# Shaping a nanobody against a putative pterin-4-alpha-carbinolamine dehydratase

The target is a putative pterin-4-alpha-carbinolamine dehydratase from Rhodospirillales. Its site combines a helical surface of mixed polar and hydrophobic residues with a proline-rich loop near the C-terminus.

Target sequence: MTPQAPTMQELAGKTCEPCRGGIPPMDRAMASSYLVQVPGWALKEDPDRIERDFKFPDFVQAQAFANQVGDLCEAEGHHAEIRFGWGHCSVAFWTHKIRGLHENDFVMAAKVNGLAEAPSVPASVGTSPPPYVQGA

Starting nanobody: QVQLVESGGGLVQAGDSLRLSCAASGRTLSAIDMGWFRQAPGKERERVASIRTVGGDTDYADSVKGRFTISRDNAKRTLYLQMNTLKPEDTAVYYCAAVYVLDKYYWGQGTQVTVSS

Predicted complex (target, then binder):
């Protein structure tokens, strides 16, 4: 038995590790085992990357999703190429320093999948005063 | 990255209706959810209603289902809570909230709703 890639839940719980380069990118067999764990994503070439297209009813919802992905990328320190227009948003990951795929790309793909599937706001959030974020 | 200002609270009689507004500015489209919470003295802040930015799915606390309606006007950057058939138990400070990735919450300062019997 070969070791299984981390599940989507396990990938989504990881933090992206800084990639310093000097290692080879994932080969296709390894990338394919990870790809099984992130439904909807496809392996692409030129550059070697993973990509998913998301559909929306209009431009504003595609833009909203693109912005959410952007915020996630910034928080994780690993960034997508994001393209959106009326009714669609495509998200692509690869690791530039190794010119190919790294586990981080799949960690990010799992987290992006979670944006579409995240549970509703919790029923309560405690009695602490709200974090103050208003004003300038 | 977002500023939220609630308005529309006040003192009303049981059975009355009231509409709360939340004016939002800044990065409102990137919020995962927006919603209304309320807090009575000595109690936890509880979700009243929420609306998901992508898809528009709504969710309500059981105690307000059928009486309250959340809505959002993206052109006016305003979140609303229509409150019908108000009860003394609805008395609380009502907060507008925006929830971002990694469960980051941004809050308004709140508006008091008081329902007398």
């Amino acid at each position: 038995m070969t070791p299984q890639a981390p599940t989507m839940q396990e990938l989504a719980g990881k933090t992206c590790e800084p990639c310093r380069g000097g290692i080879p990118p994932m080969d296709r067999a390894m990338a394919s085992s990870y790809l099984v764990q992130v439904p909807g994503w496809a392996l692409k070439e030129d550059p070697d990357r993973i990509e998913r297209d998301f559909k929306f009813p209009d431009f504003v919802q595609a833009q909203a999703f693109a912005n959410q992905v952007g915020d996630l990328c910034e928080a994780e320190g690993h960034h997508a190429e994001i393209r959106f227009g009326w009714g669609h948003c495509s998200v692509a990951f690869w690791t530039h320093k190794i010119r190919g795929l790294h586990e981080n790309d799949f960690v990010m793909a799992a987290k992006v999948n979670g944006l579409a599937e995240a549970p509703s706001v919790p029923a309560s959030v405690g009695t602490s005063p709200p974090p103050y974020v208003q004003g300038a | 990255q977002v500023q939220l200002v609630e308005s529309g609270g006040g003192l009303v009689q049981a059975g009355d209706s009231l509409r709360l507004s939340c004016a939002a500015s800044g990065r409102t489209l990137s919020a995962i959810d927006m919603g209304w919470f309320r807090q009575a003295p000595g109690k936890e802040r509880e979700r009243v209603a929420s609306i998901r930015t992508v898809g528009g799915d709504t969710d309500y606390a059981d105690s307000v289902k059928g009486r309250f309606t959340i809505s959002r006007d993206n052109a006016k950057r305003t979140l609303y809570l229509q409150m019908n058939t108000l009860k003394p138990e609805d008395t609380a400070v009502y907060y507008c909230a925006a929830v971002y990735v990694l469960d980051k919450y941004y809050w308004g300062q709140g508006t008091q709703v008081t329902v007398s019997s």

All structures and outcomes here are computed, so they are plausible estimates rather than measurements. Numbering is sequential along each chain and follows no antibody scheme.

## 1. L29I/R52K

What does L29I/R52K do, given that binder Leu29 grazes the target helix and binder Arg52 hydrogen-bonds to the backbone of target Ala118 and Pro119?

Predicted affinity is essentially unchanged, and the starting design stays. Ile29 rests on target Ala64 and Asn67, while Lys52 keeps both bonds, suggesting that either cationic donor can serve.

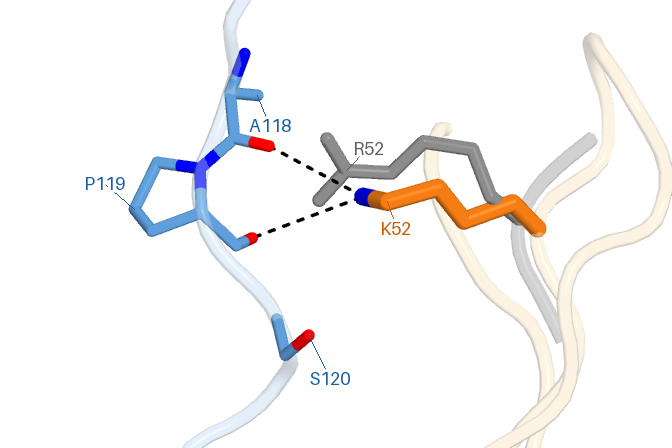
R52K is shown with the old side chain gray, the new one orange, and target Ala118, Pro119 and Ser120 blue. Only one of the repeated predictions is pictured each time, with dashes for its possible hydrogen bonds; the description keeps to bonds found in a majority of the models.

## 2. L29N/S30H/T53I

In the binder, Ser30 of CDR1 touches target Asn67 and bonds to Asp71, while Leu29 and CDR2's Thr53 skim the helix. How does L29N/S30H/T53I fare?

Predicted affinity rises, making this the best design so far. His30 keeps those contacts and also packs against target Asp71, and the Ile53 backbone bonds to target Gln61. A polar ring may cover this patch better than serine, though the three contributions cannot be separated.

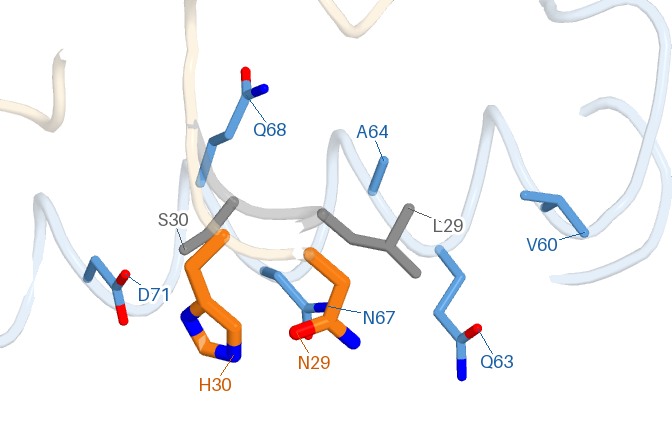
S30H and L29N appear beside target Ala64, Asn67 and Asp71.

## 3. I32Y/D33A/D103S

Binder Ile32 contacts target Gln68 and Leu115, binder Asp33 lies against target Val121, and CDR3's Asp103 has no steady partner. What follows from I32Y/D33A/D103S?

The variant is superior by the score and is carried forward. Tyr32 additionally reaches target Ala118 and Pro119, bonding to the latter's backbone, while Ala33 largely withdraws from Val121. Both the longer reach and the removal of charge beside valine may help.

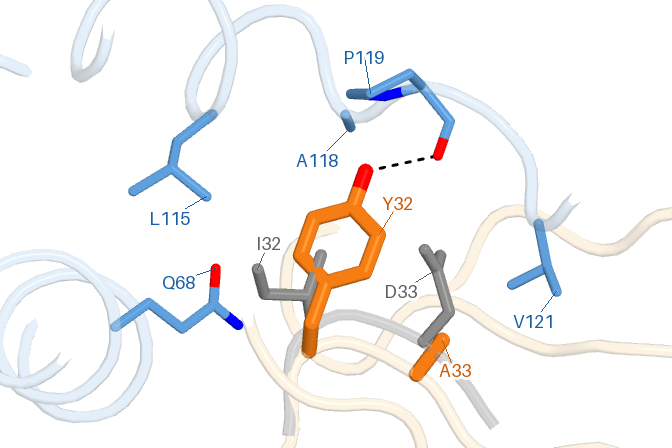
I32Y and D33A are shown with target Gln68, Leu115, Pro119 and Val121.

## 4. H30S/A33E/S103N

What happens with H30S/A33E/S103N, where the binder's His30 covers target Asn67 and Asp71, its Ala33 grazes Val121, and its Ser103 is free?

Predicted affinity falls sharply. Ser30 loses target Asp71, Glu33 presses on target Val121, and binder Tyr32 loses its hydrogen bond. Placing a carboxylate against a hydrophobic side chain is one likely cost.

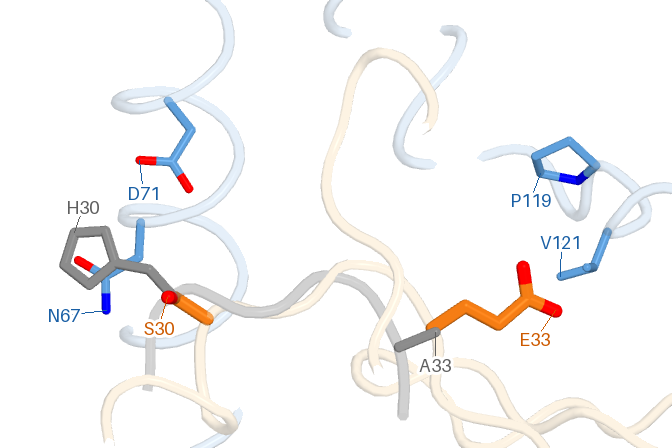
H30S and A33E appear with target Asn67, Asp71, Pro119 and Val121.

## 5. Y32T/Y105A

Binder Tyr32 spans target Gln68, Leu115, Ala118 and Pro119, and CDR3's Tyr105 meets target Val121. What is the effect of Y32T/Y105A?

The pair is predicted to destabilize the complex greatly. The nanobody shifts, with Thr32 retaining only target Gln68 and Ala105 meeting target Val125. The small side chains probably cannot fill the space the rings occupied.

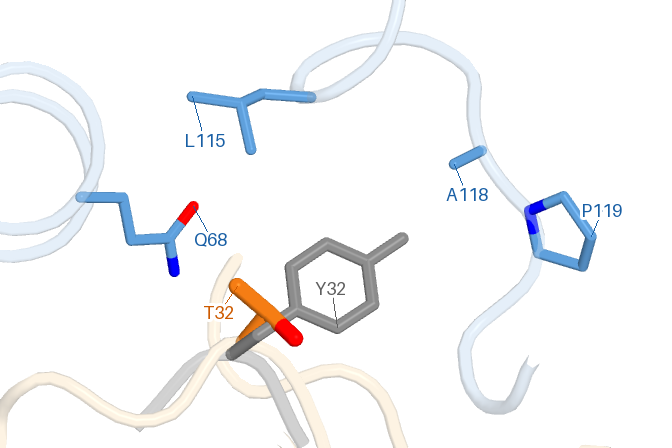
Y32T is shown against target Gln68, Leu115, Ala118 and Pro119.

## 6. S50Y/I53V/L102F

Binder Ser50, Ile53 and Leu102 contact target Val121, Gln61 and Leu72, respectively. How does S50Y/I53V/L102F compare?

It is inferior by the score. Tyr50 adds target Ser120 and a bond to the Val121 backbone, and Phe102 adds target Ala75. However, Val53 loses the Gln61 bond, and binder His30, Phe37 and Arg45 lose contacts. The bulkier residues may gain locally while disturbing the wider fit.

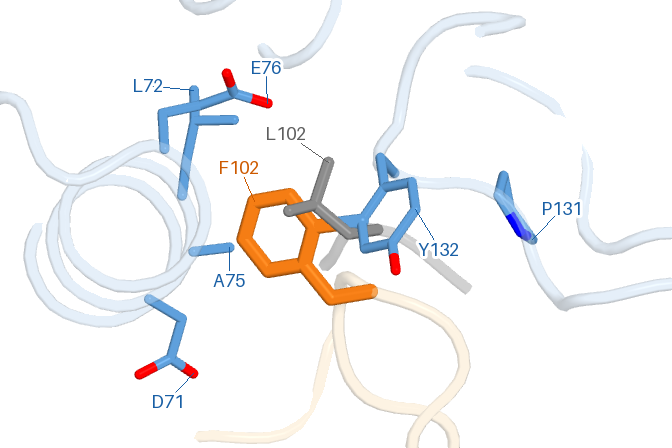
L102F appears near target Leu72, Ala75 and Glu76.

## 7. H30S/Y32I

What does H30S/Y32I do to CDR1, where His30 sits on target Asp71 and binder Tyr32 reaches target Pro119?

Restoring these starting residues is expected to reduce affinity substantially. Ser30 still bonds to Asp71 but no longer packs against it, and Ile32 holds only target Gln68. The surface covered by the rings seems to matter.

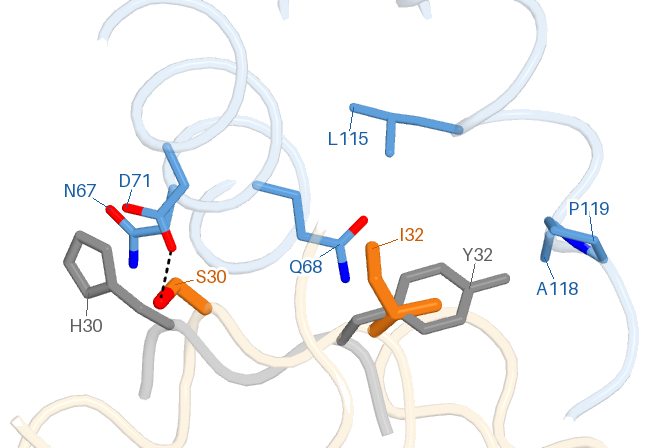
Y32I and H30S are shown with target Gln68, Asp71 and Pro119.

## 8. Y32N/Y106R

Binder Tyr32 bonds to the backbone of target Pro119, and CDR3's Tyr106 leans on target Val133. Where does Y32N/Y106R lead?

Predicted affinity falls steeply. The nanobody cannot be placed reliably, so its new contacts are unknown. Exchanging aromatic rings for polar groups plausibly removes hydrophobic packing.

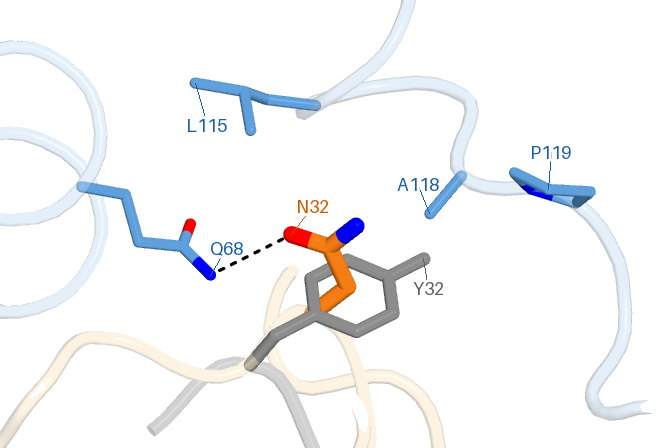
Y32N appears beside target Gln68, Leu115, Ala118 and Pro119.

## 9. A31G/Y106F

The backbone of binder Ala31 bonds to target Gln68, while binder Tyr106 touches target Val133. What comes of A31G/Y106F?

This variant is far inferior by the score. Gly31 loses the bond, Phe106 has no steady partner, and binder Asn29 takes over from His30 at target Asn67 and Asp71. Glycine's flexibility may let CDR1 rearrange, although the missing hydroxyl could also contribute.

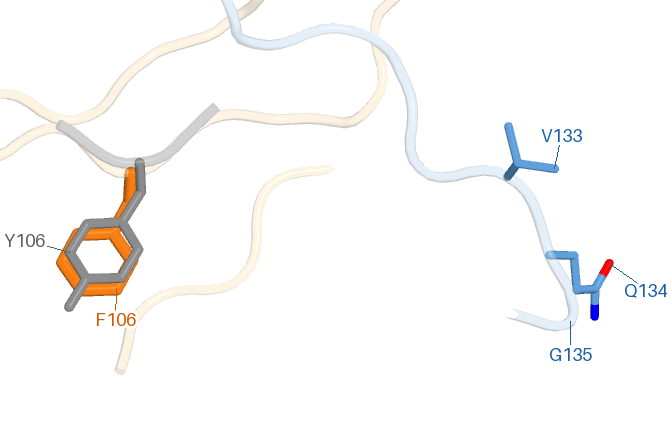
Y106F is shown near target Val133, Gln134 and Gly135.

## 10. H30S/Y32I/L102G

Binder His30, Tyr32 and Leu102 rest on target residues including Asp71, Leu115 and Leu72, respectively. How does the complex respond to H30S/Y32I/L102G?

The replacements are predicted to destabilize it strongly. Ser30 keeps the Asp71 bond, Ile32 touches target Gln68 and Pro119 without a hydrogen bond, and Gly102 makes no lasting contact. Reduced packing is the likely cause.

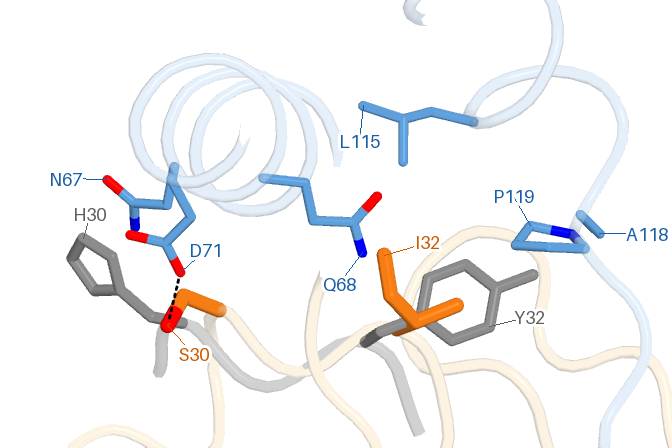
Y32I and H30S appear with target Asn67, Asp71, Leu115 and Pro119.

## 11. Y32N/I53V

What about Y32N/I53V, given that binder Tyr32 bonds to target Pro119 and the backbone of binder Ile53 to target Gln61?

Predicted affinity falls a long way, and no dependable binding arrangement emerges. Asparagine can donate a hydrogen bond but probably lacks tyrosine's reach, and valine's share is unresolved.

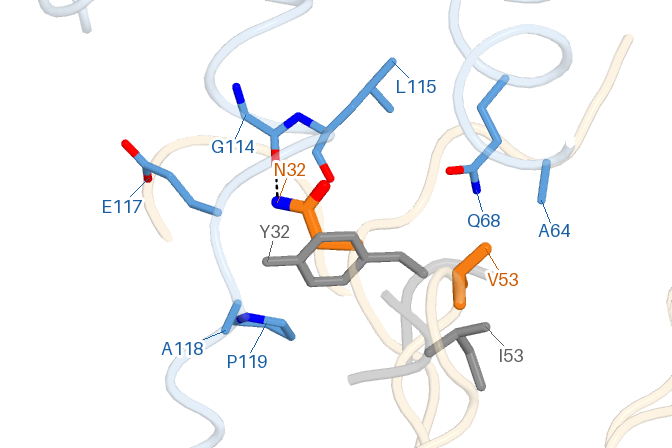
Y32N and I53V are shown with target Ala64, Gln68, Leu115 and Pro119.

## 12. T28I/H30S/A33E

In CDR1, Thr28 has no steady partner, His30 engages target Asn67 and Asp71, and Ala33 brushes target Val121. What does T28I/H30S/A33E bring?

It is expected to reduce affinity greatly, and the binding geometry is uncertain. H30S/A33E also occurs in variant 4, which casts suspicion on that pair without singling out either member.

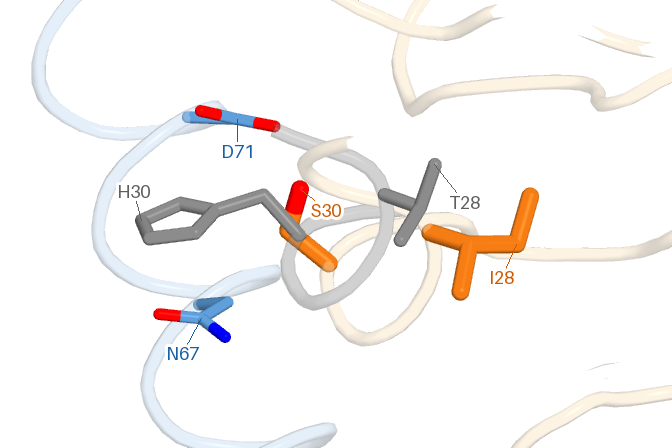
H30S and T28I appear with target Asn67 and Asp71.

## 13. L102N/Y105D

In CDR3, Leu102 meets target Leu72 and Tyr105 meets target Val121. How does L102N/Y105D perform?

By the score, it is markedly inferior. The nanobody moves, Asn102 and Asp105 merely graze target Ala75 and Val125, and binder His30 loses target Asp71. These nonpolar patches probably repay little of the cost of stripping water from polar side chains.

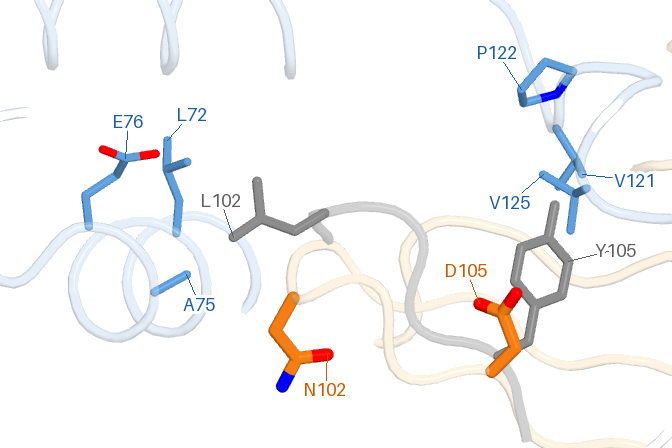
Y105D and L102N are shown with target Leu72, Ala75, Val121 and Val125.

## 14. V54Q/V101W

Binder Val54 nestles against target Phe56, Ala64 and Phe65, and binder Val101 against target Asp71, Leu72 and Leu115. What results from V54Q/V101W?

Predicted affinity falls heavily, with no trustworthy placement of the nanobody. Glutamine may be too polar for the first patch, or tryptophan too large for the second.

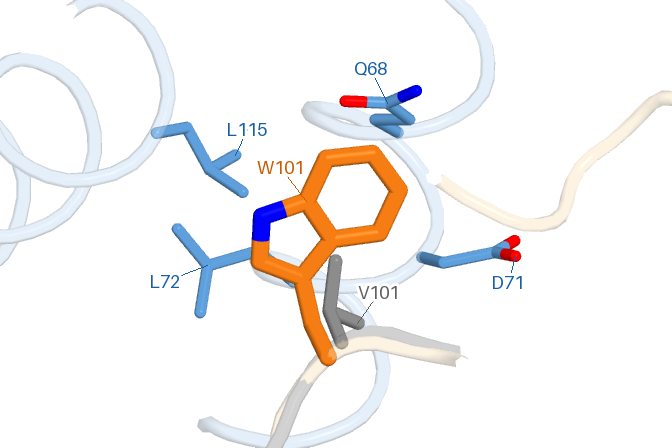
V101W is overlaid on the earlier design's pose, beside target Gln68, Asp71, Leu72 and Leu115.

## 15. H30S/Y32F/D57S

Binder His30 and Tyr32 hydrogen-bond to target Asp71 and Pro119, while CDR2's Asp57 lacks a steady contact. What does H30S/Y32F/D57S change?

It is predicted to destabilize the complex severely, leaving the contacts unresolved. Phenylalanine keeps the ring but cannot donate tyrosine's hydrogen bond, a possible cause that the accompanying replacements obscure.

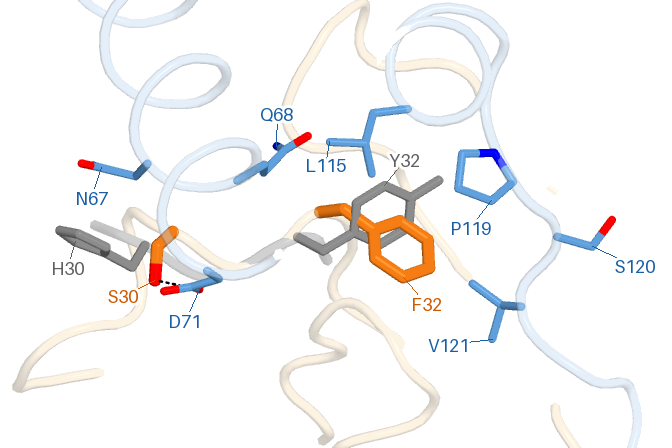
Y32F and H30S appear with target Asp71, Leu115 and Pro119.

## 16. T28I/Y100S

Binder Thr28 makes no lasting contact, and CDR3's Tyr100 only brushes target Asp71. What is the effect of T28I/Y100S?

The pair is expected to enhance affinity and becomes part of the best design so far. Neither new residue steadily touches the target. Binder Val101 gains target Gln68 as Tyr32 releases it, binder Leu102 gains target Ala75, and some framework packing disappears. These contacts do not clearly explain the improvement.

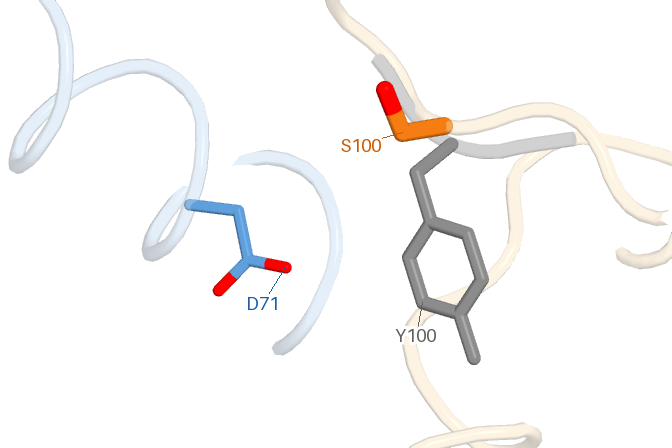
Y100S is shown beside target Asp71.

## 17. Y32F/I53P/L102R

Binder Tyr32 and Ile53 bond to target Pro119 and Gln61, and binder Leu102 now rests on target Ala75. How does Y32F/I53P/L102R turn out?

It is far inferior by the score and has no reliable pose. Possible causes include the lost hydroxyl, proline's constrained backbone without an amide hydrogen, and a charge at a nonpolar contact.

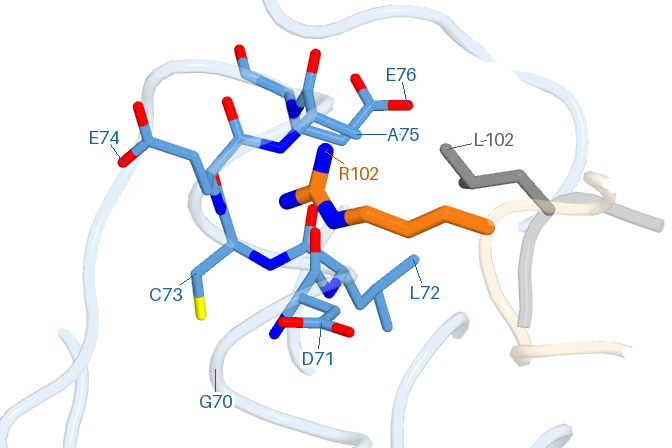
L102R is overlaid on the earlier design's pose, near target Leu72, Ala75 and Glu76.

## What this target wants

Variant 16 is the overall best, with predicted affinity far above the start. It combines L29N/S30H/T53I, I32Y/D33A/D103S and T28I/Y100S.

Final nanobody: QVQLVESGGGLVQAGDSLRLSCAASGRINHAYAMGWFRQAPGKERERVASIRIVGGDTDYADSVKGRFTISRDNAKRTLYLQMNTLKPEDTAVYYCAAVSVLSKYYWGQGTQVTVSS

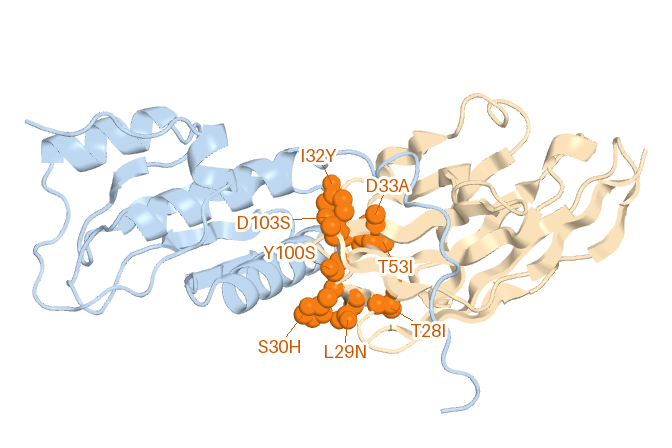
The final complex shows the target in pale blue, the binder in pale orange, and side chains that differ from the start as orange spheres.

The predictions favor a CDR1 that spans helix and loop: Arg27 and His30 at target Asp71, Ala31 at target Gln68, and Tyr32 packing against target Leu115 while bonding to the Pro119 backbone. Every variant that removes Tyr32 fares much worse, though no replacement is tested alone.

They also favor moderately sized hydrophobic residues at binder positions 53, 54, 101 and 102, with Ile53 retained, and an aromatic Tyr105 against target Val121 and Val125. Binder Arg52 and framework residues Gln39, Glu44, Arg45, Arg47 and Trp107 hold the target loop, largely through bonds to its backbone and nonpolar packing.

The predictions argue against shrinking binder residues 30 to 32, placing an acid beside target Val121, making the hydrophobic contacts polar, or adding bulk where the fit already appears close.